User: The target is the arsenic resistance transcriptional regulator ArsR2 from Gammaproteobacteria.

Target sequence: MNPSLLFKCLSDETRLLSTLLIYTENELCVCELMEALDDSQPKISRHLAQLRSCGLLADRRDRQWVYYRLHPDLGSWVHEILATTAGAEKERLSQALDKLHVMQCRPQSCA

Starting minibinder: MSAAEAFKRFKEKHARILKEVLKEMKRPDMQSPKLKAAFAEIFRDYVPQQLAILKFMLKNGASDEELDEFLQ

The predicted pose of the binder on its target:
Amino acid sequence: MNPSLLFKCLSDETRLLSTLLIYTENELCVCELMEALDDSQPKISRHLAQLRSCGLLADRRDRQWVYYRLHPDLGSWVHEILATTAGAEKERLSQALDKLHVMQCRPQSCA
Amino acid sequence: MSAAEAFKRFKEKHARILKEVLKEMKRPDMQSPKLKAAFAEIFRDYVPQQLAILKFMLKNGASDEELDEFLQ
């Protein structure tokens, strides 16, 4: 991962917000991202495929649940950029997090 | 609603979602075989998760309104 690749990977609004949400929550599944961003499964899944392909995200499996997290090999400079960006996007993140936190059936509560 | 009706609507919903998945795979920025494979994998993983949620809702007596919202 280099800065040019990172910024290219984050040049889409949905990819940026998805990444910031995952950074904030540590890991999220597709259904949680759909709820937080109020977006469709095909579009969220396309963006997750792109984020995984660029090396920004990795997946973790727990029984039938698949969670997306920041790739474990990312350097601290990436985390610093994401932290700064999350601060700049605080209002939009707060609105998305509110939707996520009132979700009736998150994976852990439906297991 | 009955479990049979819920599962029928689940299948219908995910058939519609599959059509949208195929449209998304045709986008110019999705033409790499690696991206297509990753996207297909993510969709294949999603459907069993949604089925598990439906089974949980049915087992725990979810209302018709809750089931309608989930299955729309």
């Amino acid at each position: 991962m280099n800065p040019s690749l990172l910024f290219k990977c984050l040049s889409d609004e949905t990819r940026l917000l998805s990444t910031l949400l995952i950074y904030t929550e540590n890991e999220l599944c597709v259904c949680e991202l759909m709820e937080a961003l109020d977006d469709s499964q095909p579009k969220i899944s396309r963006h997750l495929a792109q984020l995984r392909s660029c090396g920004l995200l990795a997946d973790r499996r727990d029984r039938q649940w698949v969670y997306y997290r920041l790739h474990p090999d990312l350097g601290s400079w990436v985390h610093e950029i994401l932290a700064t960006t999350a601060g700049a996007e605080k209002e939009r993140l707060s609105q998305a997090l509110d939707k996520l936190h009132v979700m009736q059936c998150r994976p852990q509560s439906c297991a | 609603m009955s479990a049979a009706e819920a599962f029928k609507r689940f299948k219908e919903k995910h058939a519609r979602i599959l059509k949208e998945v195929l449209k998304e795979m045709k986008r110019p920025d999705m033409q790499s075989p690696k991206l297509k494979a990753a996207f297909a994998e993510i969709f294949r993983d999603y459907v069993p998760q949604q089925l598990a949620i439906l089974k949980f809702m049915l087992k725990n007596g979810a209302s018709d309104e809750e089931l309608d919202e989930f299955l729309q």

Model: All structures and binding effects here are computational predictions, with no experimental measurements behind them.

User: What does F56D, in the binder's second helix, do?

Model: It is predicted to diminish binding. F56 rests against the target's C105 and C110, whereas aspartate finds no lasting partner, and binder D29 also loses its salt bridge to target R46. A short, charged side chain probably suits those cysteines poorly. The starting design remains the reference.

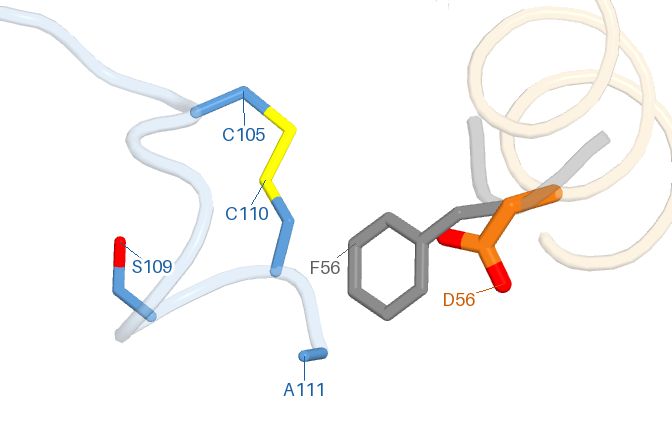
F56D is shown with the old side chain in gray, the new one in orange, and target C105, S109, C110 and A111 in blue. Throughout, dashed lines are the polar contacts of just the one model drawn; the text counts only contacts that most of the models share.

User: And F39H, earlier in that helix?

Model: This change is computed to be favorable and becomes part of the reference. Phenylalanine lies against target P42, S45 and R46. Histidine still leans on S45 and R46 while adding hydrogen bonds to the backbone of P42 and R46, suggesting that a polar ring fits better here. Elsewhere, binder Q49 gains a hydrogen bond to the target's Q64 backbone, and binder F43 leaves target Q41.

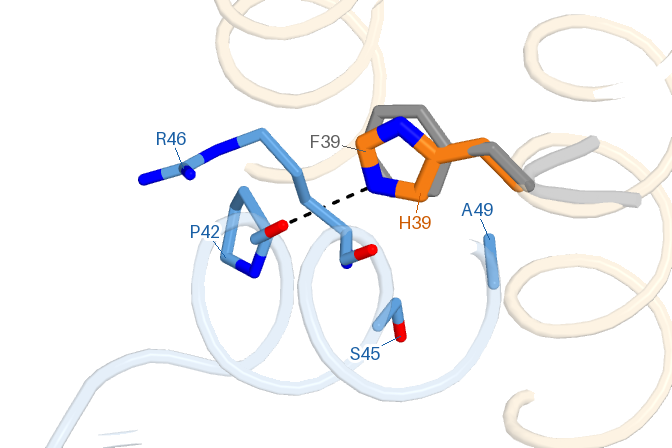
F39H is shown with target P42, S45, R46 and A49.

User: How does D29P fare, in the loop between the helices?

Model: Predicted binding is weaker. Proline cannot replace the hydrogen bond from D29 to target Q50, and it may also constrain the loop. Binder Q49 loses its bond to target Q64 as well.

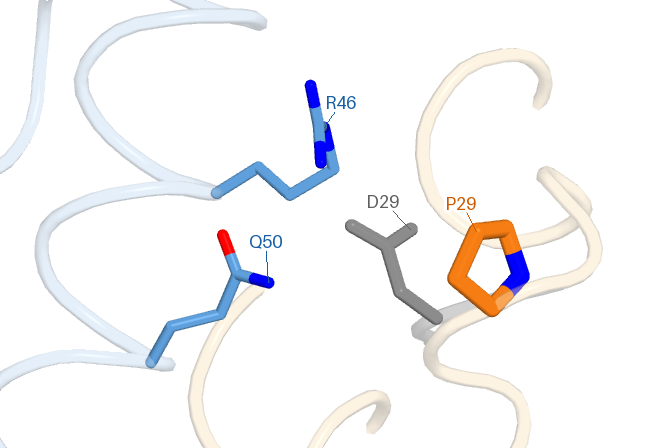
D29P appears beside target R46 and Q50.

User: What about R27W in the same loop?

Model: The mutant is expected to be a weaker binder. R27 lies against target R46 despite their shared positive charge. Tryptophan keeps that contact without the repulsion, but the bond from binder Q49 to target Q64 disappears. Perhaps the loop accommodates a rigid ring poorly.

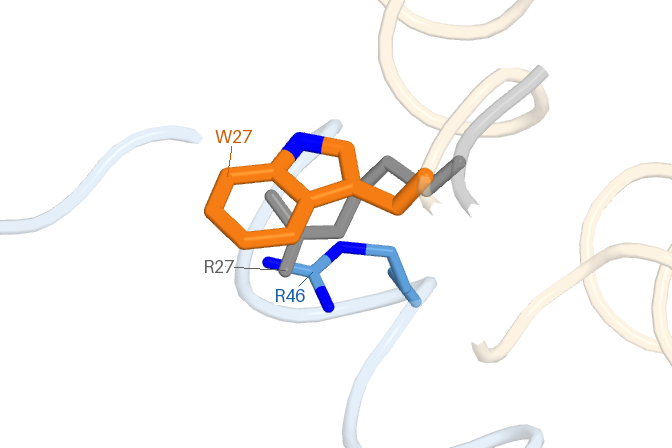
R27W is drawn with target R46.

User: And R27G?

Model: That is predicted to be strongly deleterious. Glycine gives up the contact with target R46, binder D29 and M30 both lose target Q50, and the binder's Q49 bond goes again. The long side chain may help hold the whole loop in place.

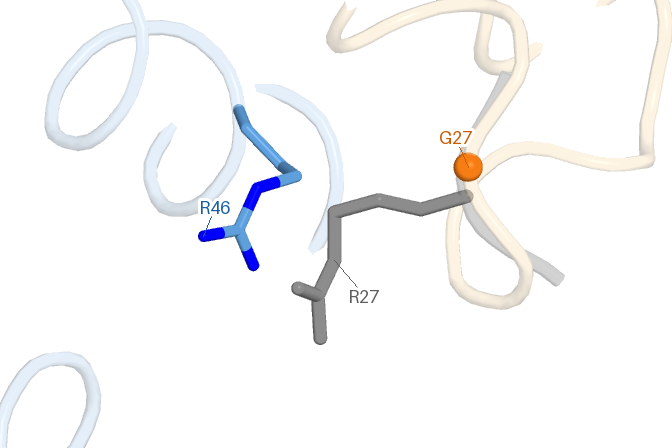
R27G is shown near target R46.

User: What happens with A38R in the second helix?

Model: It is computed to be highly unfavorable. A38 sits against target A49, and with arginine there is no reliable model of the complex. Crowding is plausible, though there are no new contacts to confirm it.

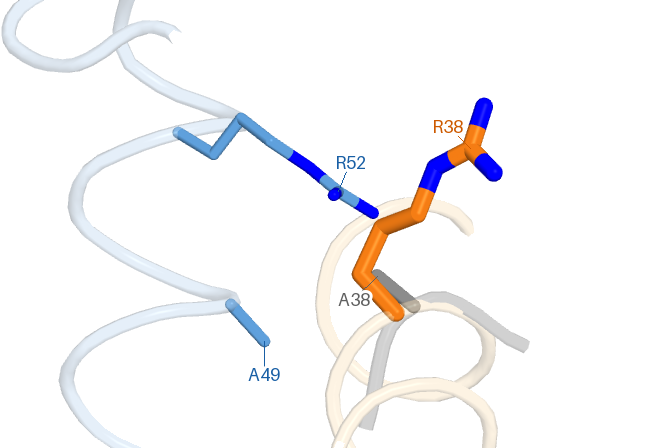
A38R is overlaid on the earlier design's pose, with target A49 and R52.

User: Back in the loop, what does M30A do?

Model: Predicted binding is much weaker. Methionine reaches target R46 and Q50, while alanine holds neither. Binder R27 also parts from R46, and binder D29 loses its bond to Q50, so methionine appears to anchor its neighbors.

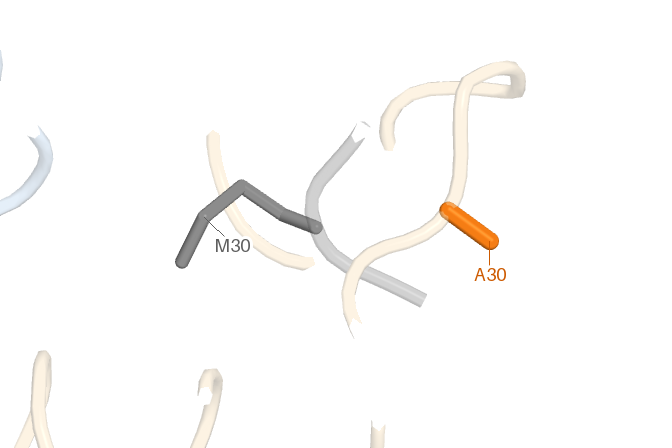
M30A is shown with the old binder overlaid on the new pose and no target residue near enough to draw.

User: How about E20G in the first helix?

Model: It is predicted to boost binding, so the reference now carries F39H and E20G. Glutamate rests on target P42, which glycine only grazes, but binder H39 gains a hydrogen bond to target S45. Removing the side chain may let the surfaces settle into a better fit.

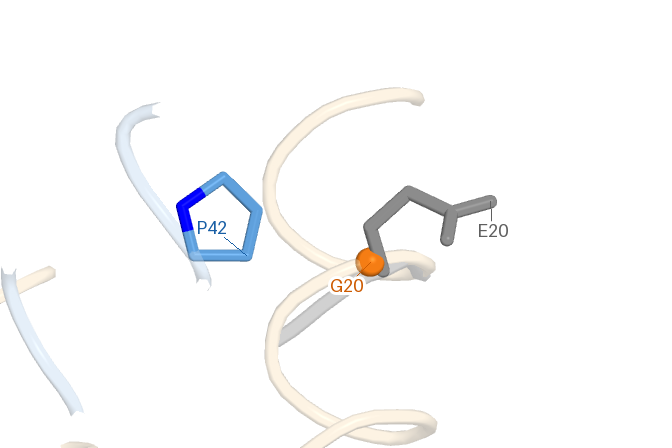
E20G appears with target P42.

User: And V21W next door?

Model: This mutant is expected to be a far weaker binder. Tryptophan touches target P42 just as valine does, but the bond between binder H39 and target S45 is lost, despite some added contacts elsewhere. The larger ring may shift the helices on the target.

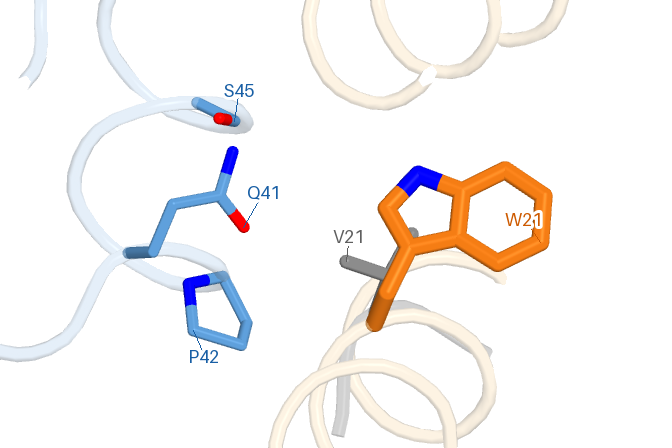
V21W is shown with target Q41, P42 and S45.

User: What does P48T do in the second helix?

Model: The change is predicted to be beneficial and joins the reference. Both proline and threonine only brush target Q64, so the contacts do not explain the gain. Proline lacks the backbone NH that helices use for hydrogen bonding, and replacing it might steady this helix.

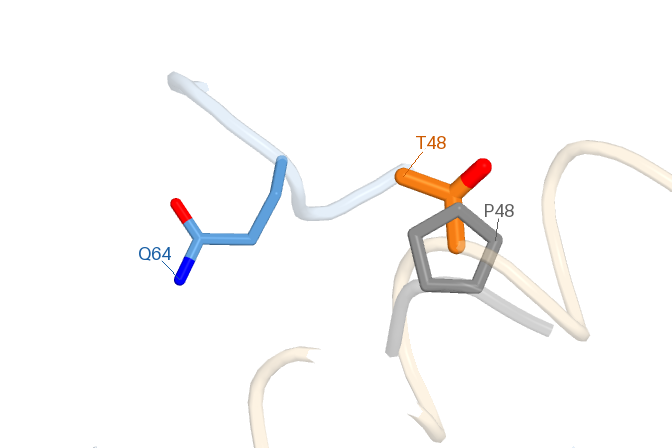
P48T is drawn beside target Q64.

User: What about M30E in the loop?

Model: It is predicted to diminish binding sharply. Glutamate retains methionine's contact with target R46 but loses Q50. Gains elsewhere, including a salt bridge from binder D29 to R46, do not compensate. Together with M30A, this suggests the position needs both reach and nonpolar character.

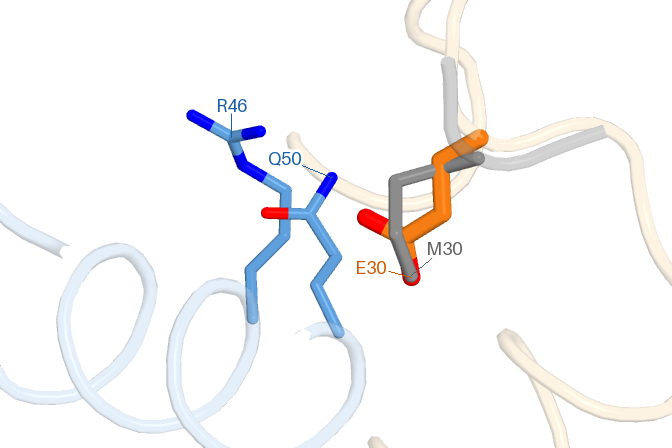
M30E appears with target R46 and Q50.

User: How does R27K compare with the reference?

Model: It is predicted to be neutral, and the reference keeps arginine. Lysine likewise lies against target R46, with the same pairing of positive charges. Binder D29 gains a salt bridge to R46 and a backbone hydrogen bond to target Q50, while binder F56 loses target C110. Given the tryptophan and glycine results, a long, flexible side chain seems to matter more than avoiding repulsion.

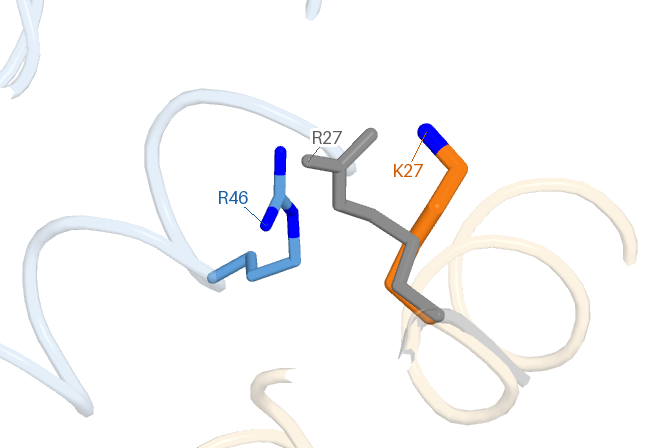
R27K is shown next to target R46.

User: What does F56D do on the current reference?

Model: Predicted binding is about the same this time, and F56 stays. Aspartate again has no stable contact, but the phenylalanine it replaces now lies on target C110 and A111 instead of C105 and C110. That placement may be worth less, and no salt bridge is lost elsewhere.

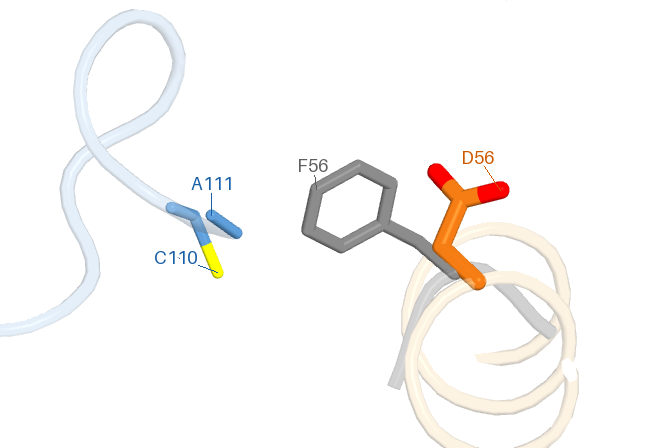
F56D is drawn with target C110 and A111.

User: And V21K in the first helix?

Model: That change is computed to be very unfavorable. Lysine hardly meets target P42, where valine sits, and binder H39 again loses its bond to target S45. As with tryptophan, the result points to a compact, nonpolar side chain against the proline ring.

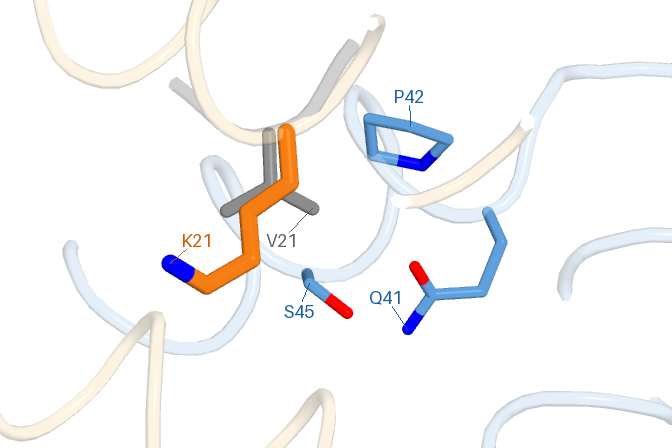
V21K appears with target Q41, P42 and S45.

User: What happens with I42Y in the second helix?

Model: The mutant is expected to be a much weaker binder. Isoleucine nestles among target S45, L48, A49 and Y68. Tyrosine loses S45, reaches target R52 and forms hydrogen bonds with R52 and D59, while binder F56 comes away from target C110 and A111. The new bonds probably cannot offset a poorer fit in this largely nonpolar pocket.

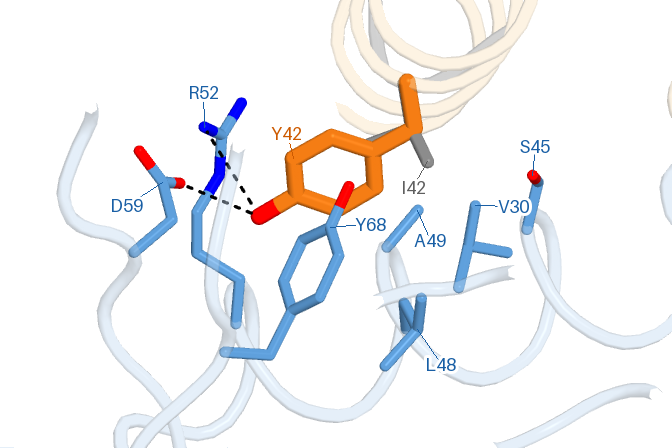
I42Y is shown among target V30, S45, L48, A49, R52, D59 and Y68.

User: How about F56N?

Model: It is predicted to be neutral, leaving the reference as it is. Asparagine gives up the ring's contacts with target C110 and A111 and forms no steady ones of its own, again suggesting that they contribute little.

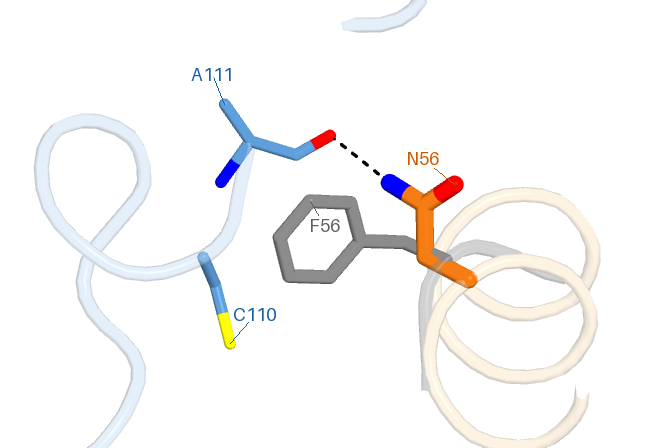
F56N is drawn near target C110 and A111.

User: And L35F, near the start of the second helix?

Model: Predicted binding is far weaker. Leucine lies against target Q50, whereas phenylalanine meets target S53 instead. Both are hydrophobic, so shape and the lost Q50 contact are the likely causes.

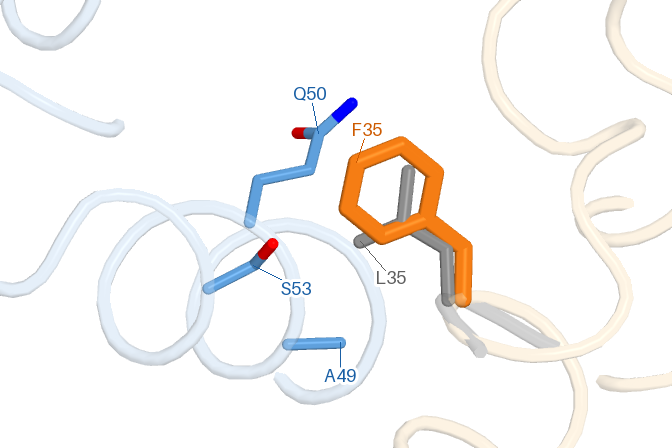
L35F appears with target A49, Q50 and S53.

User: What does I42K do?

Model: It is predicted to be severely deleterious. Where isoleucine fits among target S45, L48, A49 and Y68, lysine leaves the binder with no dependable placement. The cost of burying a charge is a reasonable guess at why.

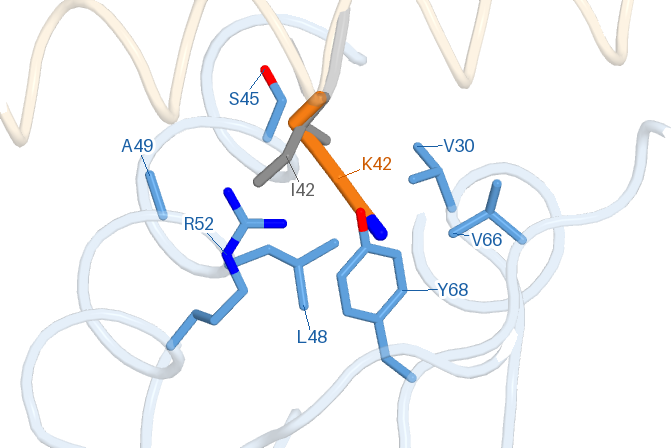
I42K is overlaid on the earlier design's pose, with target V30, S45, L48, A49, R52, V66 and Y68.

User: Which design is best overall?

Model: The one carrying E20G, F39H and P48T. It is expected to be a much stronger binder than the start, and its interface is modelled with confidence.

Final sequence: MSAAEAFKRFKEKHARILKGVLKEMKRPDMQSPKLKAAHAEIFRDYVTQQLAILKFMLKNGASDEELDEFLQ

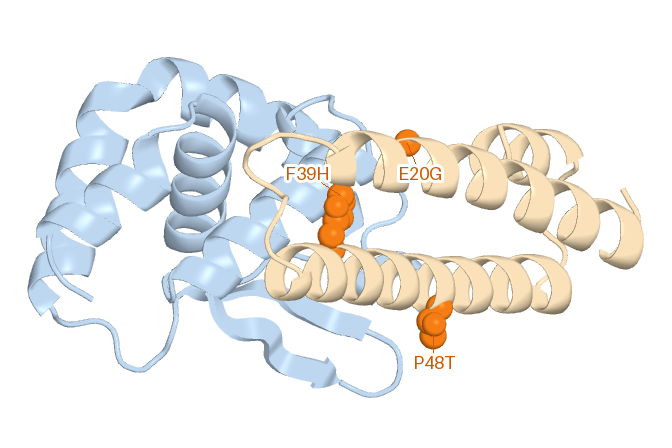
The whole final complex shows the target in pale blue, the binder in pale orange and the changed side chains as orange spheres.

User: So what does this target want from a binder?

Model: The predictions favor a close fit along the target helix from Q41 to S53. On the binder, that means compact, nonpolar V21 against target P42, small A38 against target A49, and branched, hydrophobic I42 beside target L48 and Y68. The binder's long, nonpolar M30 and aliphatic L35 cover target Q50, which binder D29 engages through a hydrogen bond. Binder H39 supplies a polar ring that bonds to target S45 and the nearby backbone.

They also favor glycine over glutamate at binder position 20, threonine over proline at 48, and arginine or lysine at 27, while 56 tolerates small polar residues in the final design. Salt bridges from binder E41 to target R52 and R61, and from binder D45 to R61, appear in both the starting and final designs, though no mutant tests them.

The changes to avoid, by these predictions, are bulky or positively charged replacements at binder positions 21, 38 and 42, phenylalanine at 35, and a short or acidic residue at 30, along with proline at 29 and glycine or tryptophan at 27.